Mutating a nanobody against a YkgJ family cysteine cluster protein

The target is a YkgJ family cysteine cluster protein from Prochlorococcus: MIRTSMLHWKCINNCGACCRLSPEERLEALRFLDQEQTKKYFSLVDKNGWCVNYNVDSCNCNIYDERPDFCRVSNISNIFNIEQNQVELFAINCCRDQINHIYGKDSAVLKRFETEIRKK

The starting nanobody, numbered sequentially along its chain, is: QVQLQESGGGLVQPGGSLRLSCAASGSLLTILEMGWYRQPPGKQREWVATIRINGTINYADSVKGRFAISRDNAKNTVYLQMNDLKPEDTAVYYCNALRLFGSSWGQGTQVTVSS

Backbone model:
């Protein structure tokens, strides 16, 4: 059994891993979006596979507080129909996967993320 | 990371049944969809069945009504019950776990349907 009470999801500054929107890396997962969400998703992808709102200098989203629903952890249960008590662990593992993919398993970004989710 | 281990393959006569298991190391909670694929001798791998995180199940036309996919979250295991097996069902069967950023594959389990 997974022990979610020990970890708390947090978005960290200077990460930006979730802004890698390359559709060919997410093809099967995009099937969970409705038609309007899909149109919005593709409207955000630049020619290099990054979100148009990604700030390469700060490694942050320029519109963080105004993000679409598929970019918000608060909407994961609705989009993927997962139980609310499992959303936090799901979000943590998705961030781990994407940070590892973008920065590597021994990266400073991943270490920072792991540290932050263990804080009370 | 999710690691997958298939089991339950073997030799069976036409009309027989087998139940394949796919055990995941890790939580099925991080997986959007689990699926079974098969690669017949000399052919490309083809889709067989999927079960999504929300419980939605889909089958390829060639197995619909004969195969049943199910999931046991307590055991971190996905099953494929295969009934009324036919020689054309002979293949290496692979389990796949689709995550938000890619997928994980098992090593495969051989199913042979021969008289």
């Amino acid at each position: 059994m997974i022990r979610t009470s020990m970890l708390h999801w947090k978005c960290i500054n200077n990460c930006g891993a979730c802004c890698r929107l390359s559709p060919e890396e997410r093809l099967e997962a995009l099937r969970f979006l409705d038609q309007e969400q899909t149109k919005k998703y593709f409207s955000l992808v630049d020619k290099n596979g990054w979100c148009v709102n990604y700030n390469v200098d700060s490694c942050n989203c320029n519109i963080y507080d105004e993000r679409p629903d598929f970019c918000r952890v608060s909407n994961i249960s609705n989009i993927f129909n997962i139980e609310q008590n499992q959303v936090e662990l799901f979000a943590i593992n998705c961030c781990r996967d994407q940070i590892n993919h973008i920065y590597g398993k021994d990266s400073a970004v991943l270490k920072r993320f792991e540290t932050e989710i263990r804080k009370k | 990371q999710v690691q997958l281990q298939e089991s339950g393959g073997g030799l069976v006569q036409p009309g027989g049944s087998l139940r394949l298991s796919c055990a995941a190391s890790g939580s099925l909670l991080t997986i959007l969809e689990m699926g079974w694929y098969r690669q017949p001798p000399g052919k490309q791998r083809e889709w067989v069945a999927t079960i999504r995180i929300n419980g939605t199940i889909n089958y390829a036309d060639s197995v619909k009504g004969r195969f049943a996919i199910s999931r046991d979250n307590a055991k971190n295991t996905v099953y494929l019950q295969m009934n009324d097996l036919k020689p054309e069902d002979t293949a290496v069967y692979y389990c796949n776990a689709l995550r938000l950023f890619g997928s994980s594959w098992g090593q495969g389990t051989q199913v042979t349907v021969s008289s």

All structures and binding outcomes here are computed, and none has been checked by experiment.

Step 1 makes the CDR3 mutation Leu100→Arg, and predicted binding is reduced. Neither design settles into a reliable pose, so contacts cannot explain the cost of trading a hydrophobic side chain for a charge. The starting sequence remains the template, the best design so far and the basis for the next step.

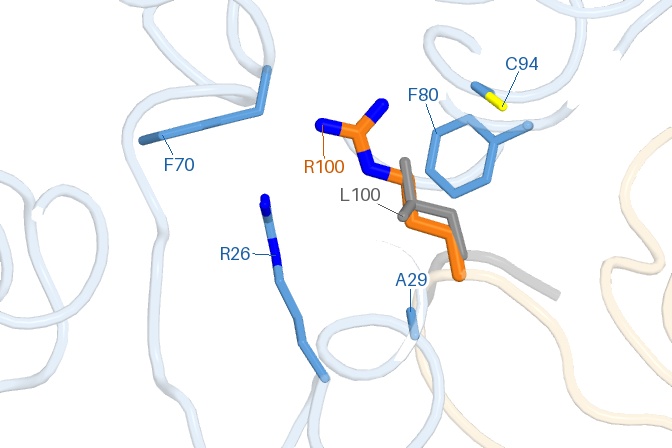
Leu100→Arg near target Arg26, Phe70 and Cys94, with the old side chain in gray, the new one in orange and target residues in blue. Only one of the repeated predictions is pictured each time, with dashes for its possible hydrogen bonds; a bond that most other predictions lack is treated as absent in the text.

Step 2 combines Ser27→Trp and Leu32→Trp in CDR1 with Leu98→Asn in CDR3. Predicted binding is essentially unchanged. Despite the added aromatic surface, the nanobody's placement stays uncertain, and the mutations are dropped.

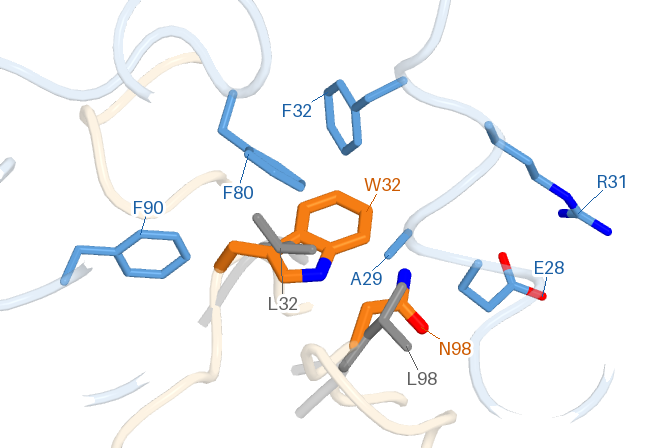
Leu32→Trp and Leu98→Asn with target Glu28, Phe32, Phe80 and Phe90.

Step 3 tries Leu32→Pro, Ile53→Phe and Phe101→Thr, one in each CDR. The result is a poorer predicted binder and is set aside. With no dependable pose, the loss cannot be traced to any contact or single mutation.

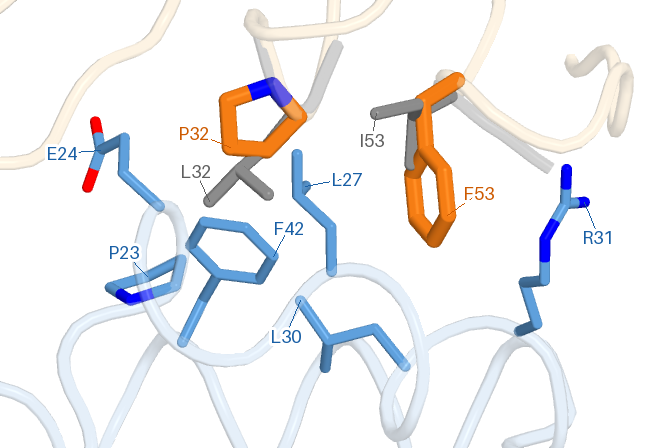
Leu32→Pro and Ile53→Phe near target Leu27, Leu30 and Phe42, with the old binder laid onto the new pose.

Step 4 shortens a CDR2 side chain with Ile53→Val, and the predicted effect is neutral. The binding mode is still undefined, so this says little about what the position needs. The template keeps isoleucine.

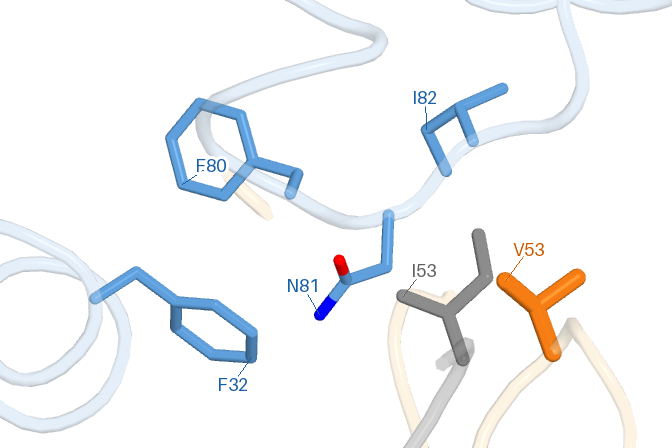
Ile53→Val beside target Phe32, Phe80, Asn81 and Ile82.

Step 5 brings together Leu29→Ile, Leu100→Thr and Phe101→Tyr. This design is predicted to bind worse and is discarded. It makes the CDR3 tip more polar, but again there are no trustworthy contacts to interpret.

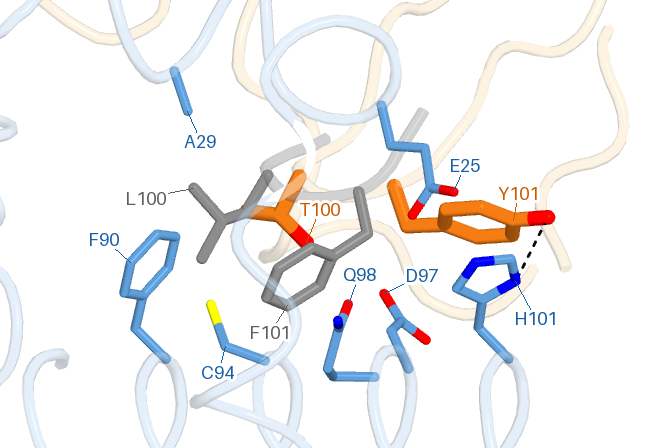
Leu100→Thr and Phe101→Tyr with target Glu25, Cys94, Gln98 and His101.

Step 6 introduces Asn54→Gly in CDR2, giving a far better predicted binder. A credible pose now appears, with Gly54 just grazing target Phe80 and Asn81. Glycine has no side chain and allows unusual backbone angles, so it may let the loop sit closer to the target. This design becomes the template.

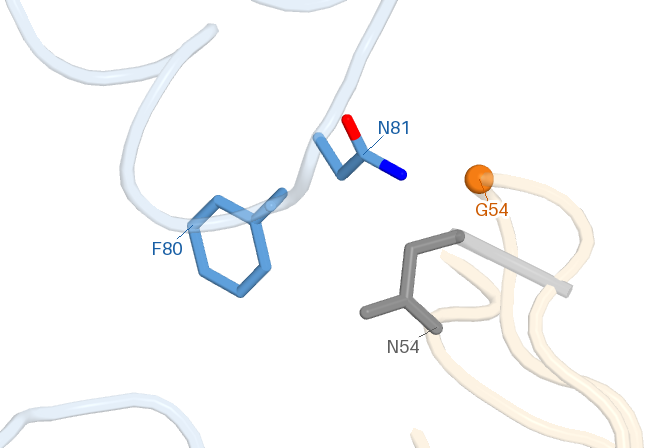
Asn54→Gly next to target Phe80 and Asn81.

Step 7 makes Leu29→Glu in CDR1 and Leu98→Val and Arg99→Lys in CDR3. Predicted binding is improved. Glu29 rests against target Asn93 and Val98 against target Glu28, as the leucines did. Where Arg99 only brushed target Ala29, Lys99 forms a salt bridge with target Asp97. That charge pair is a plausible source of the gain, although no variant isolates it. All three mutations join the template.

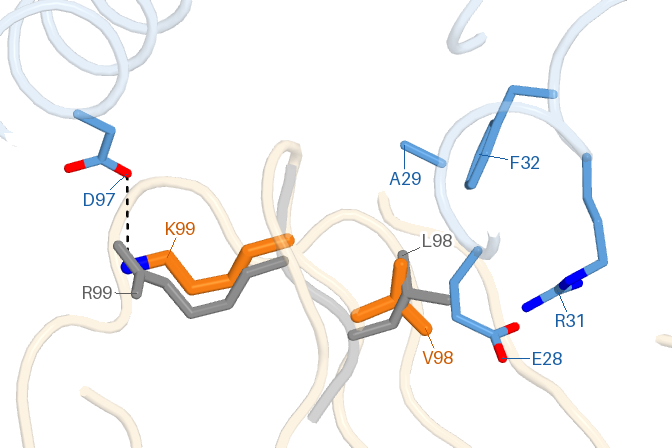
Leu98→Val and Arg99→Lys with target Glu28, Ala29 and Asp97.

Step 8 tests Leu32→Tyr, and the predicted effect is strongly negative. The nanobody's Leu32 nestles in a hydrophobic patch formed by target Ala29, Phe32, Phe80 and Phe90, whereas tyrosine leaves no reliable pose. The patch probably suits a compact, nonpolar side chain. The bulky tryptophan of step 2 seemed harmless, but that template had no defined interface to lose. Leu32 stays.

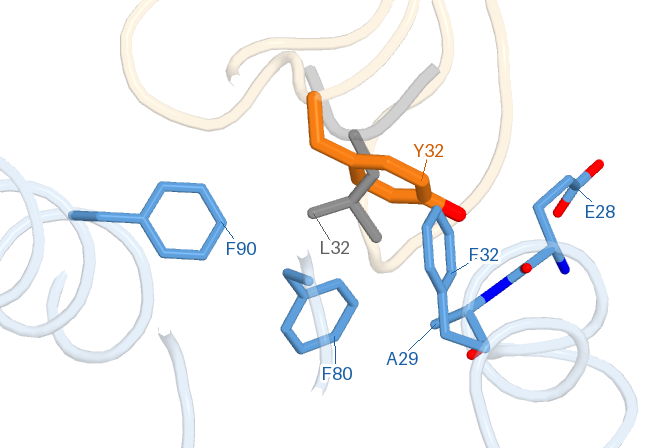
Leu32→Tyr among target Ala29, Phe32, Phe80 and Phe90.

Step 9 applies Ile53→Tyr, Lys99→His and Ser103→Arg. The design is predicted to bind worse. Tyr53 lies against target Ile82 and Phe90, as isoleucine did, but His99 gives up the salt bridge to target Asp97. Arg103 turns serine's faint contact with target Glu28 into a salt bridge, while coming close to the like charge of target Arg31. Elsewhere, the nanobody's Thr30 shifts its packing to target Phe90, Thr56 gains a hydrogen bond to target Asn81, and Phe101 leaves target Glu25. The new contacts apparently do not repay the losses, and the template stands.

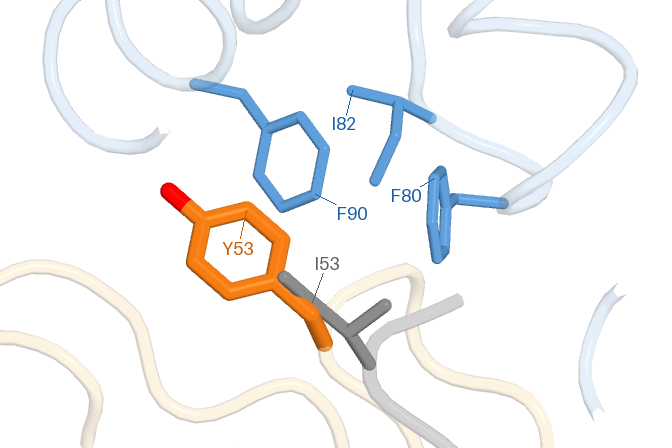
Ile53→Tyr with target Phe80, Ile82 and Phe90.

Step 10 makes Ile53→Phe alone, and predicted binding is sharply reduced. Both side chains contact target Ile82 and Phe90, so the contacts do not explain the drop. Every design with an aromatic residue here has lost ground, which suggests that a branched aliphatic shape fits better. Ile53 is retained.

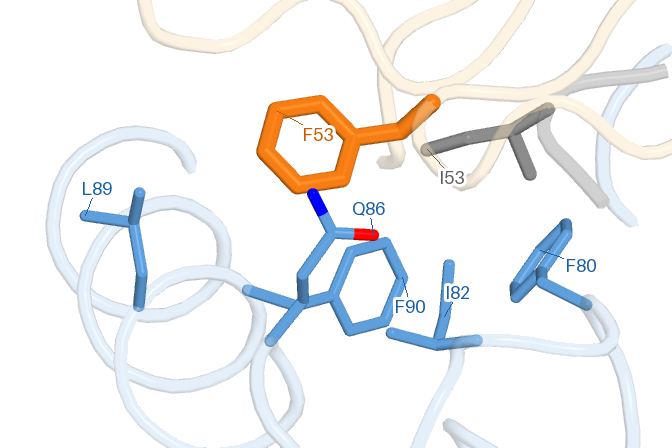
Ile53→Phe near target Ile82, Leu89 and Phe90.

Step 11 changes CDR1 with Leu28→Thr, and the predicted effect is positive. Neither residue makes lasting contact with the target, so the interface offers no direct explanation. A smaller, more polar side chain may influence the loop's shape or better suit exposure to water. Thr28 enters the template.

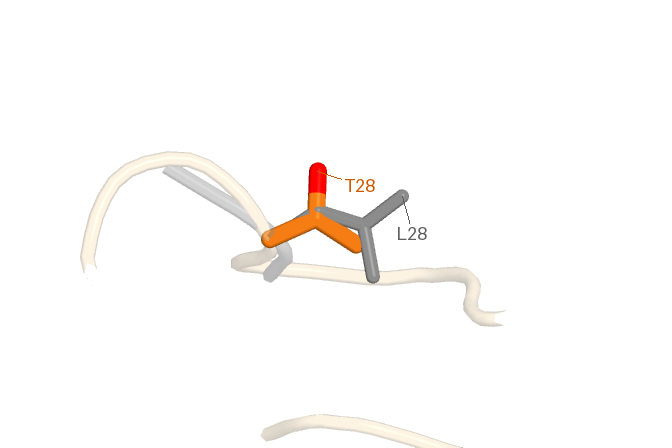
Leu28→Thr, with no target residue close enough to be drawn.

Step 12 combines Gly54→Ala, Leu100→Phe and Gly102→Glu, producing a much poorer predicted binder. Gly54 had a backbone hydrogen bond to target Asn81, which alanine merely leans against. Leu100 lay on target Cys94 and Gln98, while Phe100 moves to target Phe70, Val73 and Ile76 and bonds to Arg26 through its backbone. Glu102 loses glycine's backbone-to-backbone hydrogen bond with target Glu25, and the nanobody's Leu32 and Arg52 also lose contacts. Both glycines may be needed for a close approach, but the three effects cannot be separated. None is kept.

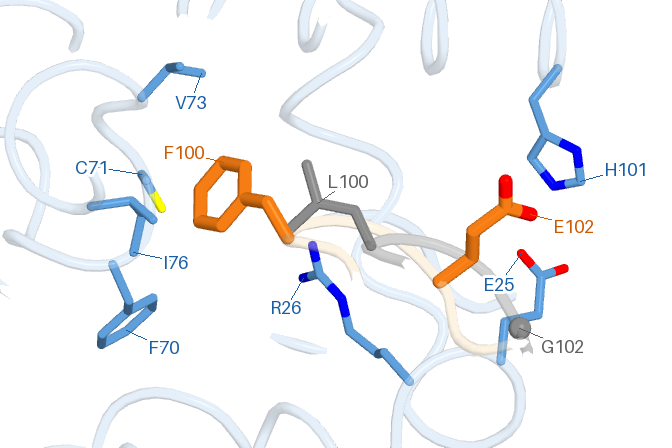
Leu100→Phe and Gly102→Glu with target Glu25, Arg26, Phe70, Val73 and Ile76.

Step 13 tries Thr30→Asn, Val98→Arg and Phe101→Asn. It is predicted to bind far worse. Asn30 preserves threonine's hydrogen bond to target Asp97 and adds one to the backbone of target Asn93. Arg98 turns valine's packing on target Glu28 into a salt bridge, though it also approaches target Arg31. Phe101 was seated among target Arg20, Glu25, Arg26, Gln98 and His101, whereas Asn101 makes only glancing contacts. Losing that broad aromatic packing may outweigh the new polar bonds. The template is unaltered.

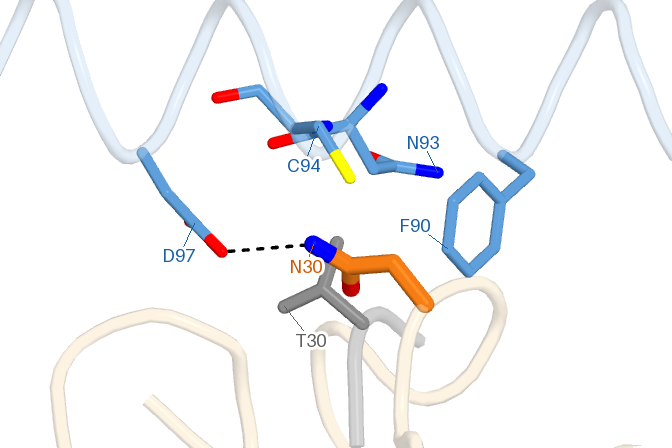
Thr30→Asn with target Phe90, Asn93, Cys94 and Asp97.

Step 14 makes the single mutation Phe101→His, which yields a poorer predicted binder. The histidine packs against target Asp97 and His101, abandoning Arg20, Glu25, Arg26 and Gln98. Hydrogen bonds from the nanobody's Arg52 and Gly54 disappear too. This site seems to favor a sizable nonpolar ring, consistent with the losses in designs carrying threonine, tyrosine or asparagine here. Phe101 remains.

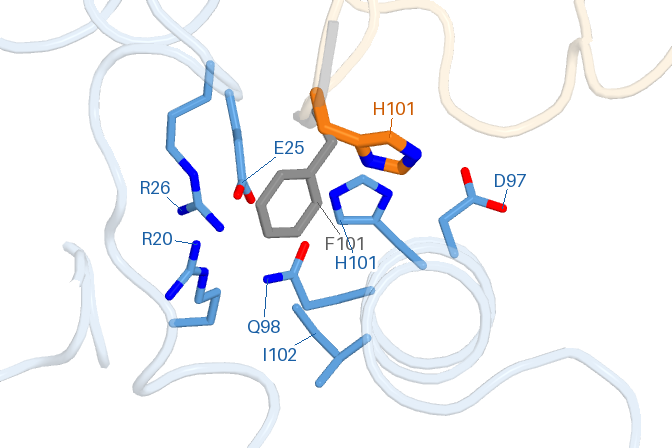
Phe101→His among target Arg20, Glu25, Arg26, Asp97, Gln98 and His101.

Step 15 introduces Leu32→Glu, Arg52→Thr and Ser103→Arg. Predicted binding is greatly reduced, and the pose is no longer reliable. Glutamate puts a charge where leucine met the hydrophobic patch. Threonine removes the long Arg52 side chain, which lay on target Phe32 and hydrogen-bonded to the backbone of target Arg31 despite their like charges. Ser103 had only skimmed target Glu28. Any of these changes could contribute, and all are dropped.

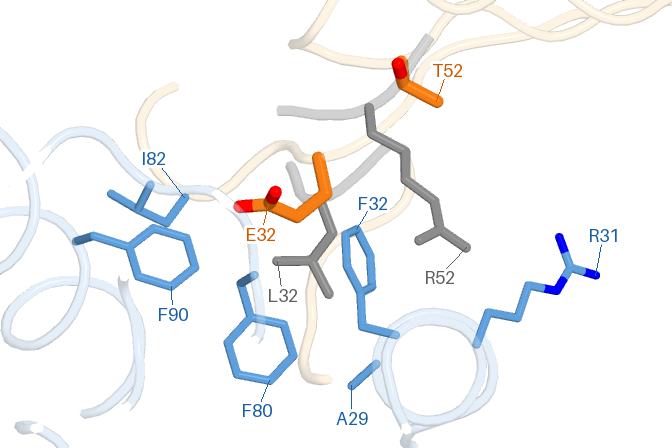
Leu32→Glu and Arg52→Thr with target Arg31, Phe32, Phe80 and Phe90.

Step 16 restores the original residue with Gly54→Asn, and the predicted effect is negative. Like alanine, asparagine rests on target Asn81 without glycine's backbone hydrogen bond. The nanobody's Glu29 also loses target Asn93, and Arg52 loses its bond to target Arg31. This supports the inference that a side chain here hinders the loop's approach, and Gly54 stays.

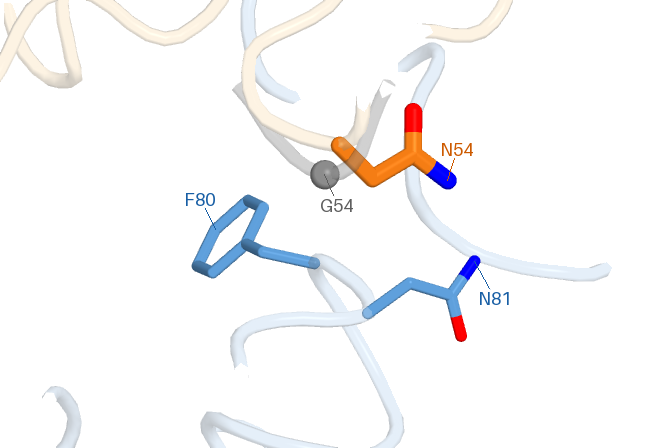
Gly54→Asn beside target Phe80 and Asn81.

The best design is the template from step 11, carrying Leu28→Thr, Leu29→Glu, Asn54→Gly, Leu98→Val and Arg99→Lys. It has a confidently modelled interface and is predicted to bind far better than the start.

Its sequence is: QVQLQESGGGLVQPGGSLRLSCAASGSTETILEMGWYRQPPGKQREWVATIRIGGTINYADSVKGRFAISRDNAKNTVYLQMNDLKPEDTAVYYCNAVKLFGSSWGQGTQVTVSS

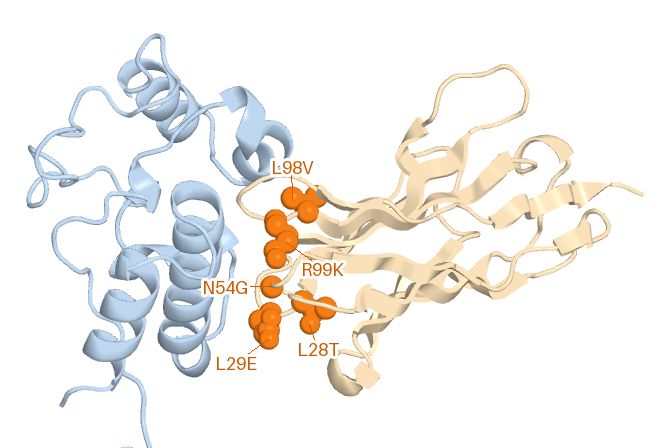
The final complex, with the target in pale blue, the binder in pale orange and side chains that differ from the start as orange spheres.

Against this target, the predictions favor compact aliphatic side chains on the hydrophobic surface: the nanobody's Leu32 among target Ala29, Phe32, Phe80 and Phe90, and Ile53 against target Ile82 and Phe90. They favor glycine at binder position 54, bonding to target Asn81, and phenylalanine at 101, spanning target Arg20, Glu25, Arg26, Gln98 and His101. A small polar residue at binder position 28 helps without steady contact.

Other contacts belong to the best model but are not tested individually in its pose. The nanobody's Lys99 and Thr30 engage target Asp97, Glu33 forms a salt bridge with target Arg31, and Arg52 reaches that residue's backbone. Leu100 covers target Cys94 and Gln98, and Gly102 pairs with the backbone of target Glu25.

The predictions disfavor bulk or charge at binder position 32, aromatic rings at 53, the side chains tried at 54, and smaller or more polar residues at 101. Arginine at 98 or 103 also calls for caution: it can pair with target Glu28, but it then sits near target Arg31, and every design carrying it is predicted to bind worse.